Client: The target is thioredoxin from Enterobacterales: MAEMKDYSENNFHEVEWEEGISVVRFHAPWCPPCRSSSDVFEKFAEGLDASVHAGRVNTDTAPALAVRYEIWGLPTVIMFRDGQEVKRINGVKSLSVYRNAFEKI

The starting nanobody is: QVKLEESGGGLVQAGGSLRLSCAASGSTISFDMMGWFRQAPGKEREFVADIYESTGNAYYADSVKGRFTIYRDNYKNTVYLQMNSLKPEDTAVYYCNAKSADDGRIYWGQGTQVTVSS

The predicted pose of the binder on its target:
């Protein structure tokens, strides 16, 4: 089971500079849609191969990442291949939306 | 093809300073990120610092914050690492890296040795 990692500005290089696939959820503690939808993303991540890096970014504590990736709404999920953003999913979405997007990257 | 060439390594006493340079050649590629990693003997390669081209924002490993500064030359695809207050534990081979803005490919240099004596 892939563990959800907490990314910040100090360790996001693990996504940006490495080969492979990463799925990253941007959220904030004050964000009610983020709180109500976290279980769906966690279930999606649990279904991923252990080689896939799954994690989350708190935009309150990592504001430079929010600016860099132009996070203007929460939650936002970004999927990376070899450190490059290849898919972006804005807002609260169903498990099938995440799974279908992942299958296409 | 794109090549990254590090320079500026050497032997320095603890408390001293060095400036590393990394120049990219193969001139047609733009980079959206450039950075530095290091590897000490018997240890895994570790992140030191990187810089985003679009914003100029730099990020540092906790072990070097306040001592190292990464910056770039906008005209030459060159990134620098100013290393101050050096410690023996900073001894490592320092590798430059860069990520292409066009296709996301990551390039690495051959490394430059930094040795800090106590």
């Amino acid at each position: 089971m892939a563990e959800m990692k907490d990314y910040s500005e100090n360790n996001f290089h693990e996504v940006e500079w490495e080969e492979g696939i990463s799925v990253v959820r941007f959220h904030a503690p004050w964000c009610p849609p983020c709180r109500s939808s976290s279980d769906v993303f966690e279930k999606f991540a649990e279904g991923l191969d252990a080689s896939v890096h799954a994690g989350r970014v708190n935009t309150d504590t990592a504001p430079a990442l929010a600016v860099r990736y132009e996070i203007w709404g929460l939650p936002t999920v970004i999927m990376f291949r070899d450190g490059q953003e290849v898919k972006r999913i804005n807002g609260v979405k169903s498990l099938s939306v995440y799974r279908n997007a992942f299958e296409k990257i | 093809q794109v090549k990254l060439e590090e320079s500026g390594g050497g032997l320095v006493q603890a408390g001293g300073s060095l400036r590393l340079s990394c120049a990219a050649s193969g001139s047609t590629i733009s980079f959206d990120m450039m950075g530095w990693f290091r590897q000490a003997p018997g240890k895994e390669r570790e992140f030191v610092a990187d810089i985003y081209e679009s914003t100029g924002n730099a990020y540092y490993a906790d072990s070097v914050k306040g001592r190292f500064t990464i910056y770039r030359d906008n005209y030459k695809n060159t990134v620098y690492l100013q290393m101050n207050s050096l410690k023996p534990e900073d001894t490592a081979v320092y590798y430059c890296n860069a990520k292409s803005a066009d296709d996301g490919r990551i390039y690495w240099g051959q490394g430059t040795q930094v040795t800090v004596s106590s």

Consultant: All structures and binding effects here are computed, not measured, and may be mistaken.

Client: Numbering each chain sequentially, what does the nanobody mutation p.Tyr52Gln in CDR2 do?

Consultant: With Tyr52, the nanobody has no reliable placement, so its contacts are unknown. The variant scores far above it and becomes the parent sequence. Gln52 rests against target Arg68; perhaps a slimmer side chain lets the loop settle there.

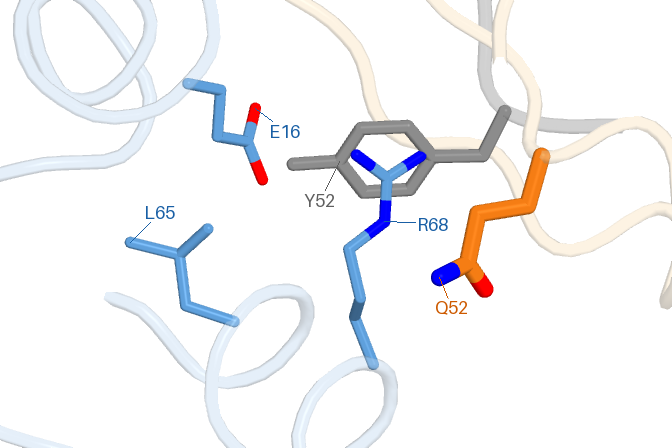
Close-up of p.Tyr52Gln, with the old side chain gray, the new one orange, and target Glu16, Leu65 and Arg68 blue. Each close-up shows one of several predicted models, with close polar atoms joined by dashes; only those that persist from model to model count as bonds in the text.

Client: What about p.Gly35Tyr, p.Tyr59Phe and p.Asn97His, one in each CDR?

Consultant: Gly35 grazes target Trp17, and Asn97 lies against it. Tyr59 contacts target Glu9, Ala64, Leu65 and Arg68 and hydrogen-bonds to Glu16. This variant ranks far lower and has no dependable pose. Crowding at Trp17 or losing the hydroxyl could be responsible.

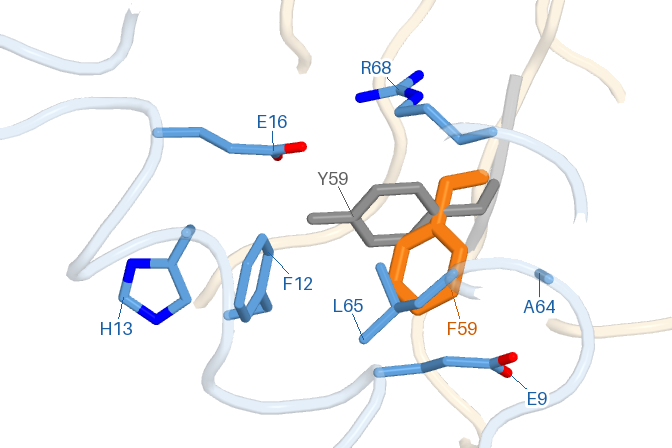
The p.Tyr59Phe site, overlaid on the earlier pose, near target Glu16 and Arg68.

Client: And p.Gln52His, p.Glu53Phe and p.Tyr59Leu together in CDR2?

Consultant: Gln52 touches target Arg68, Glu53 has no lasting partner, and Tyr59 sits as just described. Computed binding goes up, making this the parent sequence. His52 stays on Arg68, Phe53 finds no stable contact, and Leu59 retains target Glu9, Ala64, Leu65 and Arg68. Hydrogen bonds to target Glu16, Arg68 and Asn10 are lost, so better nonpolar fit may compensate, though this variant isolates no mutation.

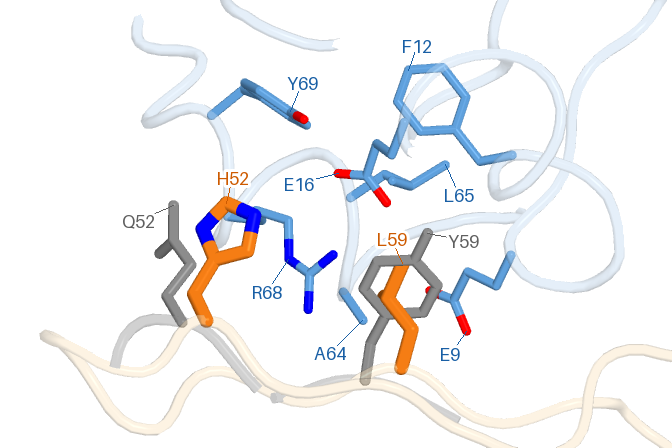
Mutations p.Tyr59Leu and p.Gln52His beside target Ala64, Leu65 and Arg68.

Client: What happens with p.Asp50Lys in CDR2?

Consultant: Asp50 forms a salt bridge with target Arg68 and a hydrogen bond with Trp17, while lying near the like-charged Glu16. The variant scores far below the parent sequence and cannot be placed reliably. Reversing the charge probably turns attraction to Arg68 into repulsion, outweighing any benefit near Glu16.

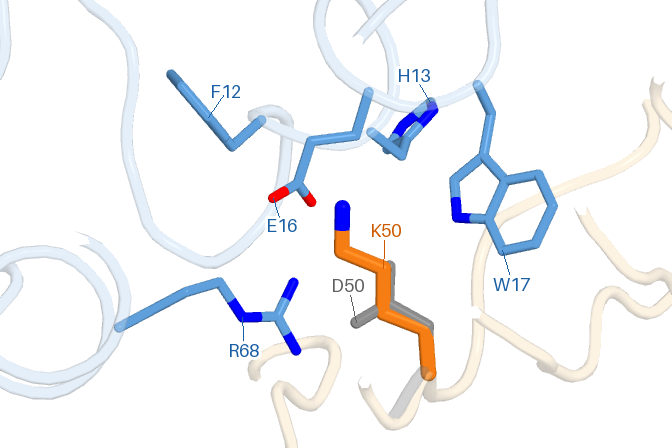
The p.Asp50Lys variant laid onto the earlier pose, with target Glu16, Trp17 and Arg68.

Client: Suppose p.Asp50Asn comes with p.Asp32Asn and p.Ile51Gln?

Consultant: Asp50 holds that salt bridge, its neighbour Ile51 brushes target Arg68, and Asp32 in CDR1 hydrogen-bonds to target Gln84. Computed binding goes down sharply. Asn50 hydrogen-bonds to target Glu16 and Arg68, Gln51 remains marginal, and Asn32 hardly reaches Gln84. Neutral hydrogen bonds may be a poor substitute for the charge pair, but the other mutations could contribute.

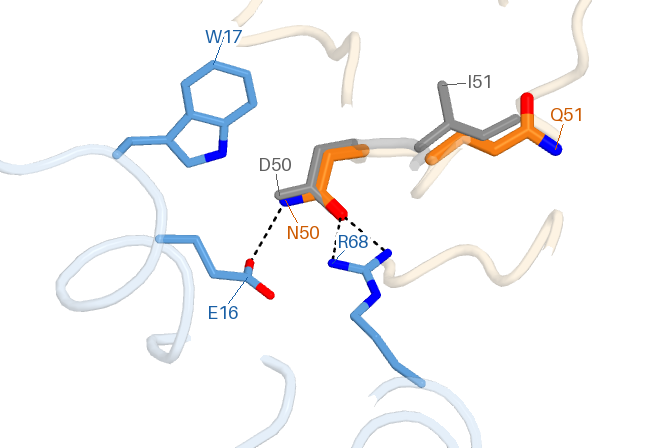
Mutations p.Asp50Asn and p.Ile51Gln with target Glu16, Trp17 and Arg68.

Client: How does p.Asn97Lys in CDR3 fare?

Consultant: Asn97 leans on target Trp17. The variant ranks about level with the parent sequence, which is retained. Lys97 also meets Trp17, while binder His52 gains hydrogen bonds to target Glu16 and Arg68, and binder Asp62 to target Asn10. The contacts don't explain why these additions bring no gain.

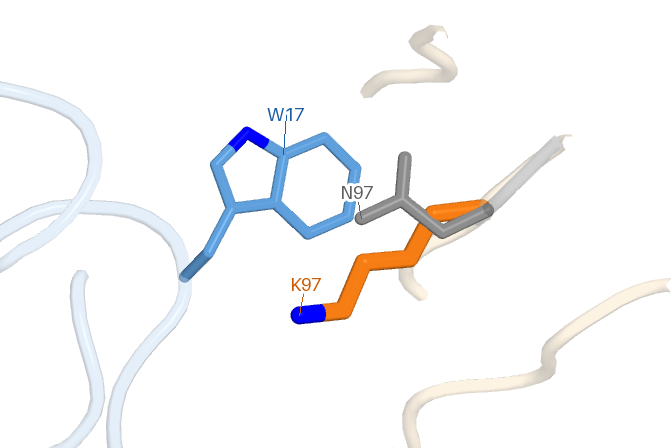
Close-up of p.Asn97Lys and target Trp17.

Client: What of p.Asp32Tyr, p.His52Glu and p.Asn57Trp?

Consultant: Asp32 bonds to target Gln84, and His52 touches target Arg68. Asn57, in CDR2, hydrogen-bonds to that arginine through both backbone and side chain. This combination ranks lower. Tyr32 keeps the Gln84 bond, but Glu52 only skims Arg68, and Trp57 lies against target Val67, keeping just the backbone bond. A looser hold on Arg68 is a plausible cause.

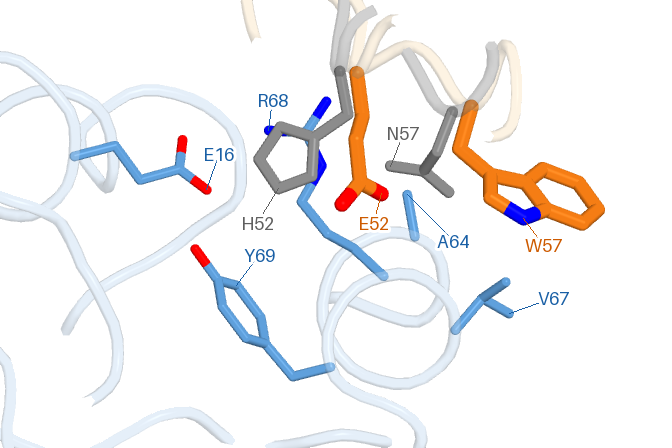
Mutations p.Asn57Trp and p.His52Glu near target Val67 and Arg68.

Client: What if p.Leu59Tyr alone restores the original residue?

Consultant: Leu59 nestles among target Glu9, Ala64, Leu65 and Arg68. The reversion scores far below the parent sequence. The pose shifts, leaving Tyr59 with only Glu9. Target Arg68 pairs with binder Asp32 instead of Asp50 and loses its backbone bond with binder Asn57, while framework Phe37 leaves target His13. The larger ring seems to fit this patch less well.

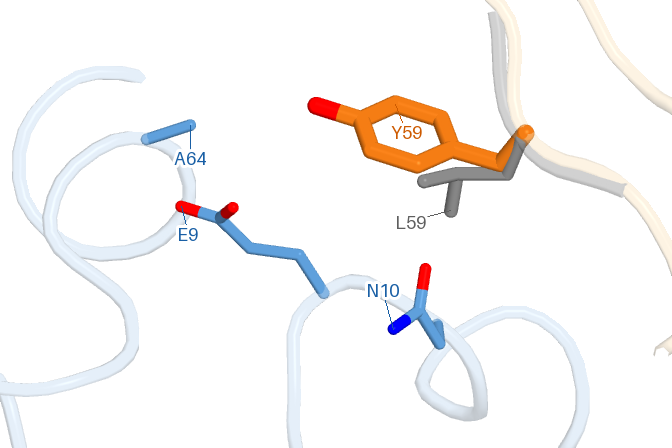
The p.Leu59Tyr site with target Glu9, Asn10 and Ala64, the old binder laid onto the new pose.

Client: And p.Leu59Tyr alongside p.Asn57Ala and p.Ala58Thr?

Consultant: Leu59 occupies that same patch, Asn57 bonds to target Arg68, and Ala58 lightly touches target Ala64 and Arg68. Computed binding goes down steeply. Ala57 and Thr58 make no persistent contacts, and Tyr59 touches target Glu9 and hydrogen-bonds to Arg68. Binder Asp50 again loses its salt bridge, suggesting a wider disturbance of CDR2.

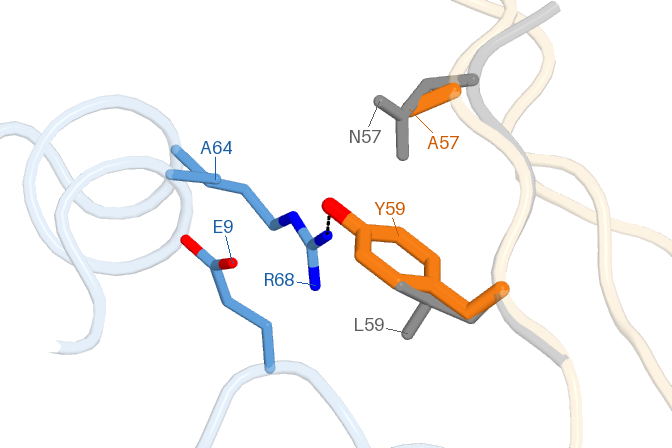
Mutations p.Leu59Tyr and p.Asn57Ala with target Glu9, Ala64 and Arg68, the old binder superimposed on the new pose.

Client: Where do p.Met33Lys, p.His52Trp and p.Leu59Asp land?

Consultant: Met33 in CDR1 lies against target Glu16 and Trp17, His52 meets target Arg68, and Leu59 covers the patch around target Leu65. The variant ranks far lower, with no trustworthy pose. Burying charges where nonpolar side chains sat is probably costly, although the bulky tryptophan could matter too.

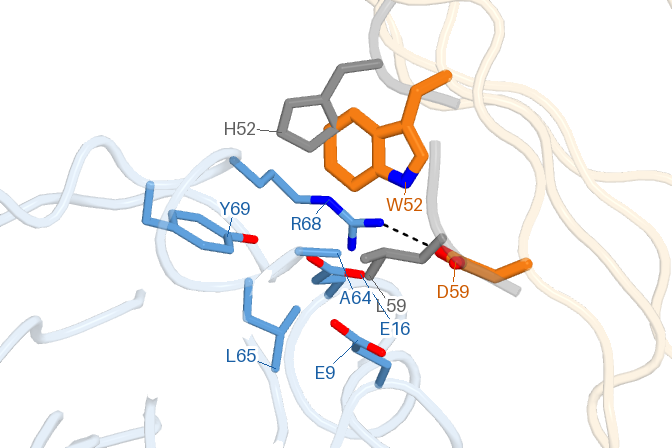
Mutations p.Leu59Asp and p.His52Trp with target Glu9, Leu65 and Arg68.

Client: How about p.Met33Ile, p.Gly35Arg and p.Asn57Asp?

Consultant: Met33 contacts target Glu16 and Trp17, Gly35 just reaches Trp17, and Asn57 bonds to target Arg68. The result scores far below the parent sequence. No convincing placement emerges, so contacts cannot identify the cause. As with tyrosine earlier, position 35 may lack room for a large residue.

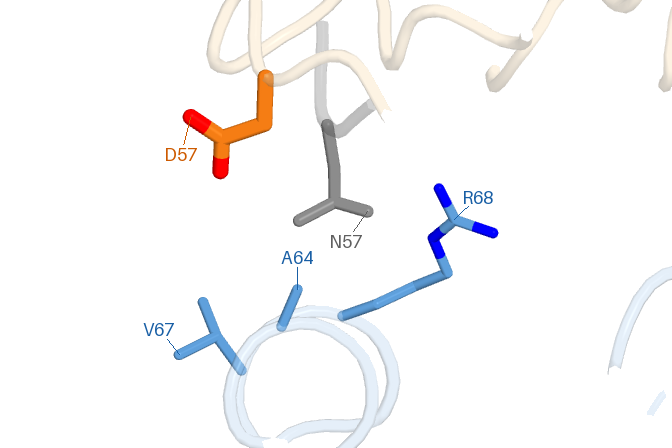
Close-up of p.Asn57Asp with target Ala64, Val67 and Arg68.

Client: What does p.Asn57Ser do by itself?

Consultant: Asn57 rests on target Arg68 and hydrogen-bonds to it. This variant ranks higher and becomes the parent sequence. Ser57 preserves those interactions and adds a hydrogen bond to the backbone of target Ala64, while binder Thr55 now meets Arg68. The short hydroxyl side chain likely lets the loop sit closer to the helix.

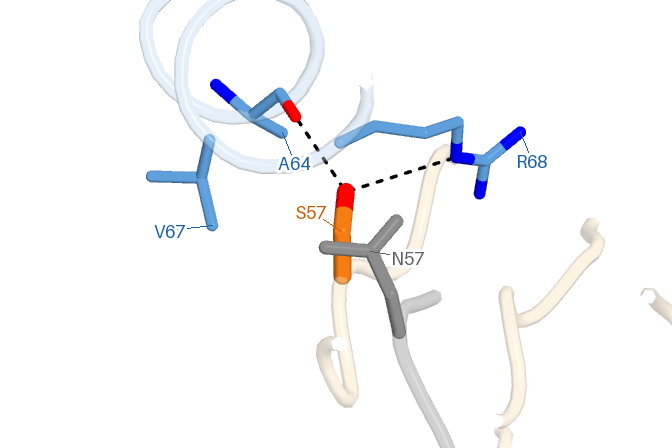
Close-up of p.Asn57Ser with target Ala64, Val67 and Arg68.

Client: And p.Leu59Ile with p.Ala98Val and p.Gly104Val?

Consultant: Leu59 contacts target Glu9, Ala64, Leu65 and Arg68. In CDR3, Ala98 grazes target Trp17, and Gly104 target Gln84. Computed binding goes down. Ile59 keeps the same partners, Val98 remains peripheral, and Val104 makes fuller contact with Gln84. Those contacts don't explain the drop, though beta-branched residues might strain the backbone.

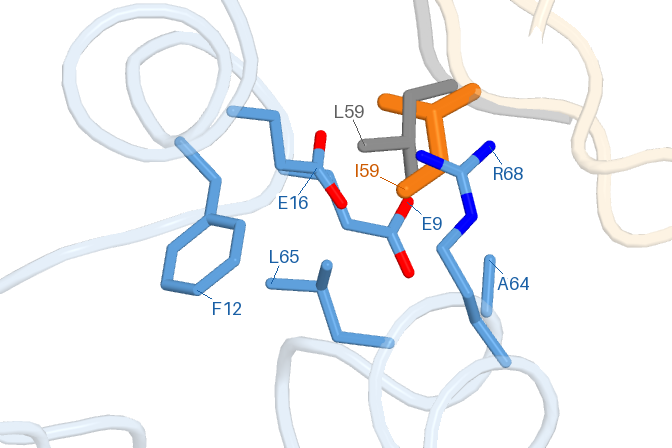
The p.Leu59Ile site among target Glu9, Ala64, Leu65 and Arg68.

Client: With Ser57 now in the binder, how does p.Leu59Tyr do?

Consultant: Leu59 still covers the patch around target Leu65. The variant scores far below the parent sequence. Yet Tyr59 retains all of leucine's partners and adds a hydrogen bond to target Glu16, so lost partners are not the explanation. Accommodating the ring and stripping water from its hydroxyl may cost more than the bond returns.

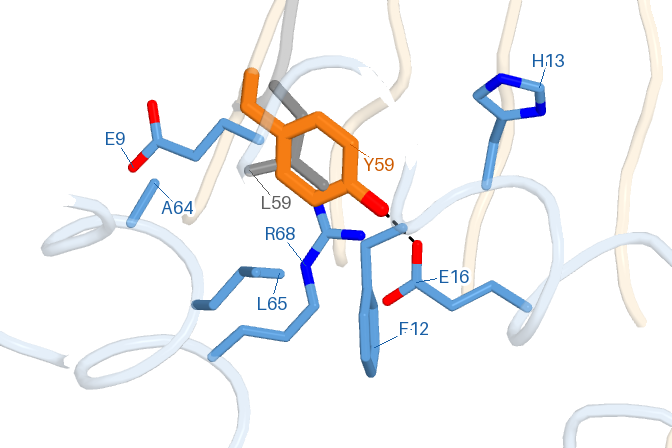
The p.Leu59Tyr site among target Glu9, Glu16, Leu65 and Arg68.

Client: What follows from p.Thr55Lys in CDR2?

Consultant: Thr55 sits against target Arg68. The lysine variant ranks lower. Lys55 forms a salt bridge with target Glu70, but binder His52 leaves Arg68 and Ser57 loses its bond to target Ala64. The new charge pair may draw the loop away from more useful contacts.

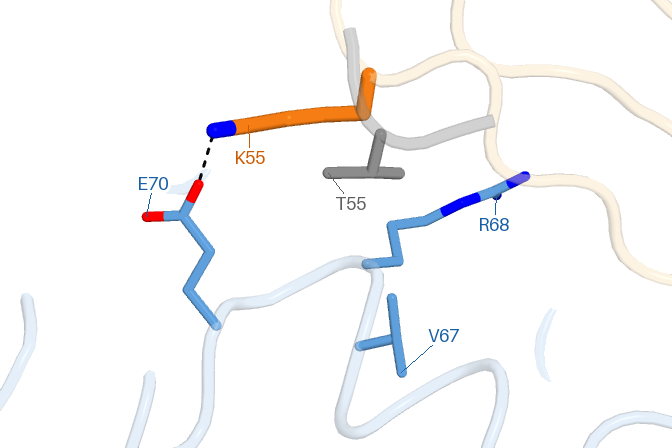
Close-up of p.Thr55Lys with target Val67, Arg68 and Glu70.

Client: What about p.Met33Lys, p.Leu59Tyr and p.Arg105Lys?

Consultant: Met33 touches target Glu16 and Trp17, Leu59 fills its usual patch, and Arg105 in CDR3 has no consistent partner. Computed binding goes down a long way. Lys33 stays on Trp17 and bonds to the Glu16 backbone, Tyr59 hydrogen-bonds to target Ala64 and Arg68, and Lys105 remains unengaged. Despite further new bonds, binder Thr55 and Ser57 no longer nestle against Arg68, and Ser57 loses its Ala64 bond. Tyrosine is a likely contributor, given its effect alone.

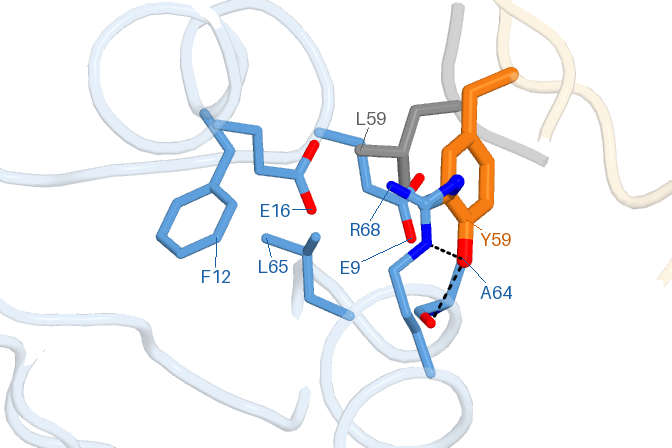
The p.Leu59Tyr site beside target Ala64, Leu65 and Arg68.

Client: Which design ranks highest overall?

Consultant: The one carrying p.Tyr52His, p.Glu53Phe, p.Asn57Ser and p.Tyr59Leu, which scores far above the start and has a confidently predicted interface: QVKLEESGGGLVQAGGSLRLSCAASGSTISFDMMGWFRQAPGKEREFVADIHFSTGSALYADSVKGRFTIYRDNYKNTVYLQMNSLKPEDTAVYYCNAKSADDGRIYWGQGTQVTVSS

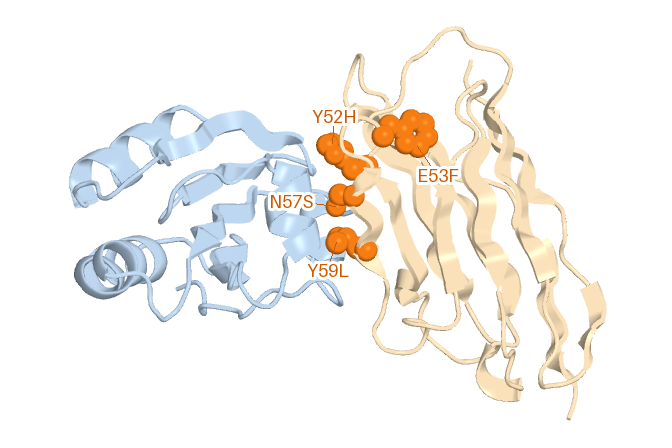
The whole complex, with the target pale blue, the binder pale orange, and side chains differing from the start as orange spheres.

Client: So what does this target want from a binder?

Consultant: The predictions favor surrounding target Arg68 and Trp17. Around the arginine, the binder does best with an acidic Asp50, a small hydrogen-bonding Ser57, a compact Thr55, and histidine or glutamine rather than tyrosine at 52. Leucine at 59 suits the patch by target Ala64 and Leu65.

Target Trp17 is enclosed by binder Met33, Phe37, Asp50, Asn97, Lys99 and Ile106, with lysine tolerated at 97. From the framework, aromatic Phe37 and Phe47 meet target His13, Asp62 bonds to target Asn10, and Lys65 pairs with target Glu9, though none of these framework positions is varied.

The predictions argue against lysine at binder position 50 or 55 and tyrosine at 59. Bulk at 35 and charge at 33 or 59 also look unfavorable, but appear only in combined mutations. An added hydrogen bond or salt bridge is not expected to help if it disturbs the fit around target Arg68.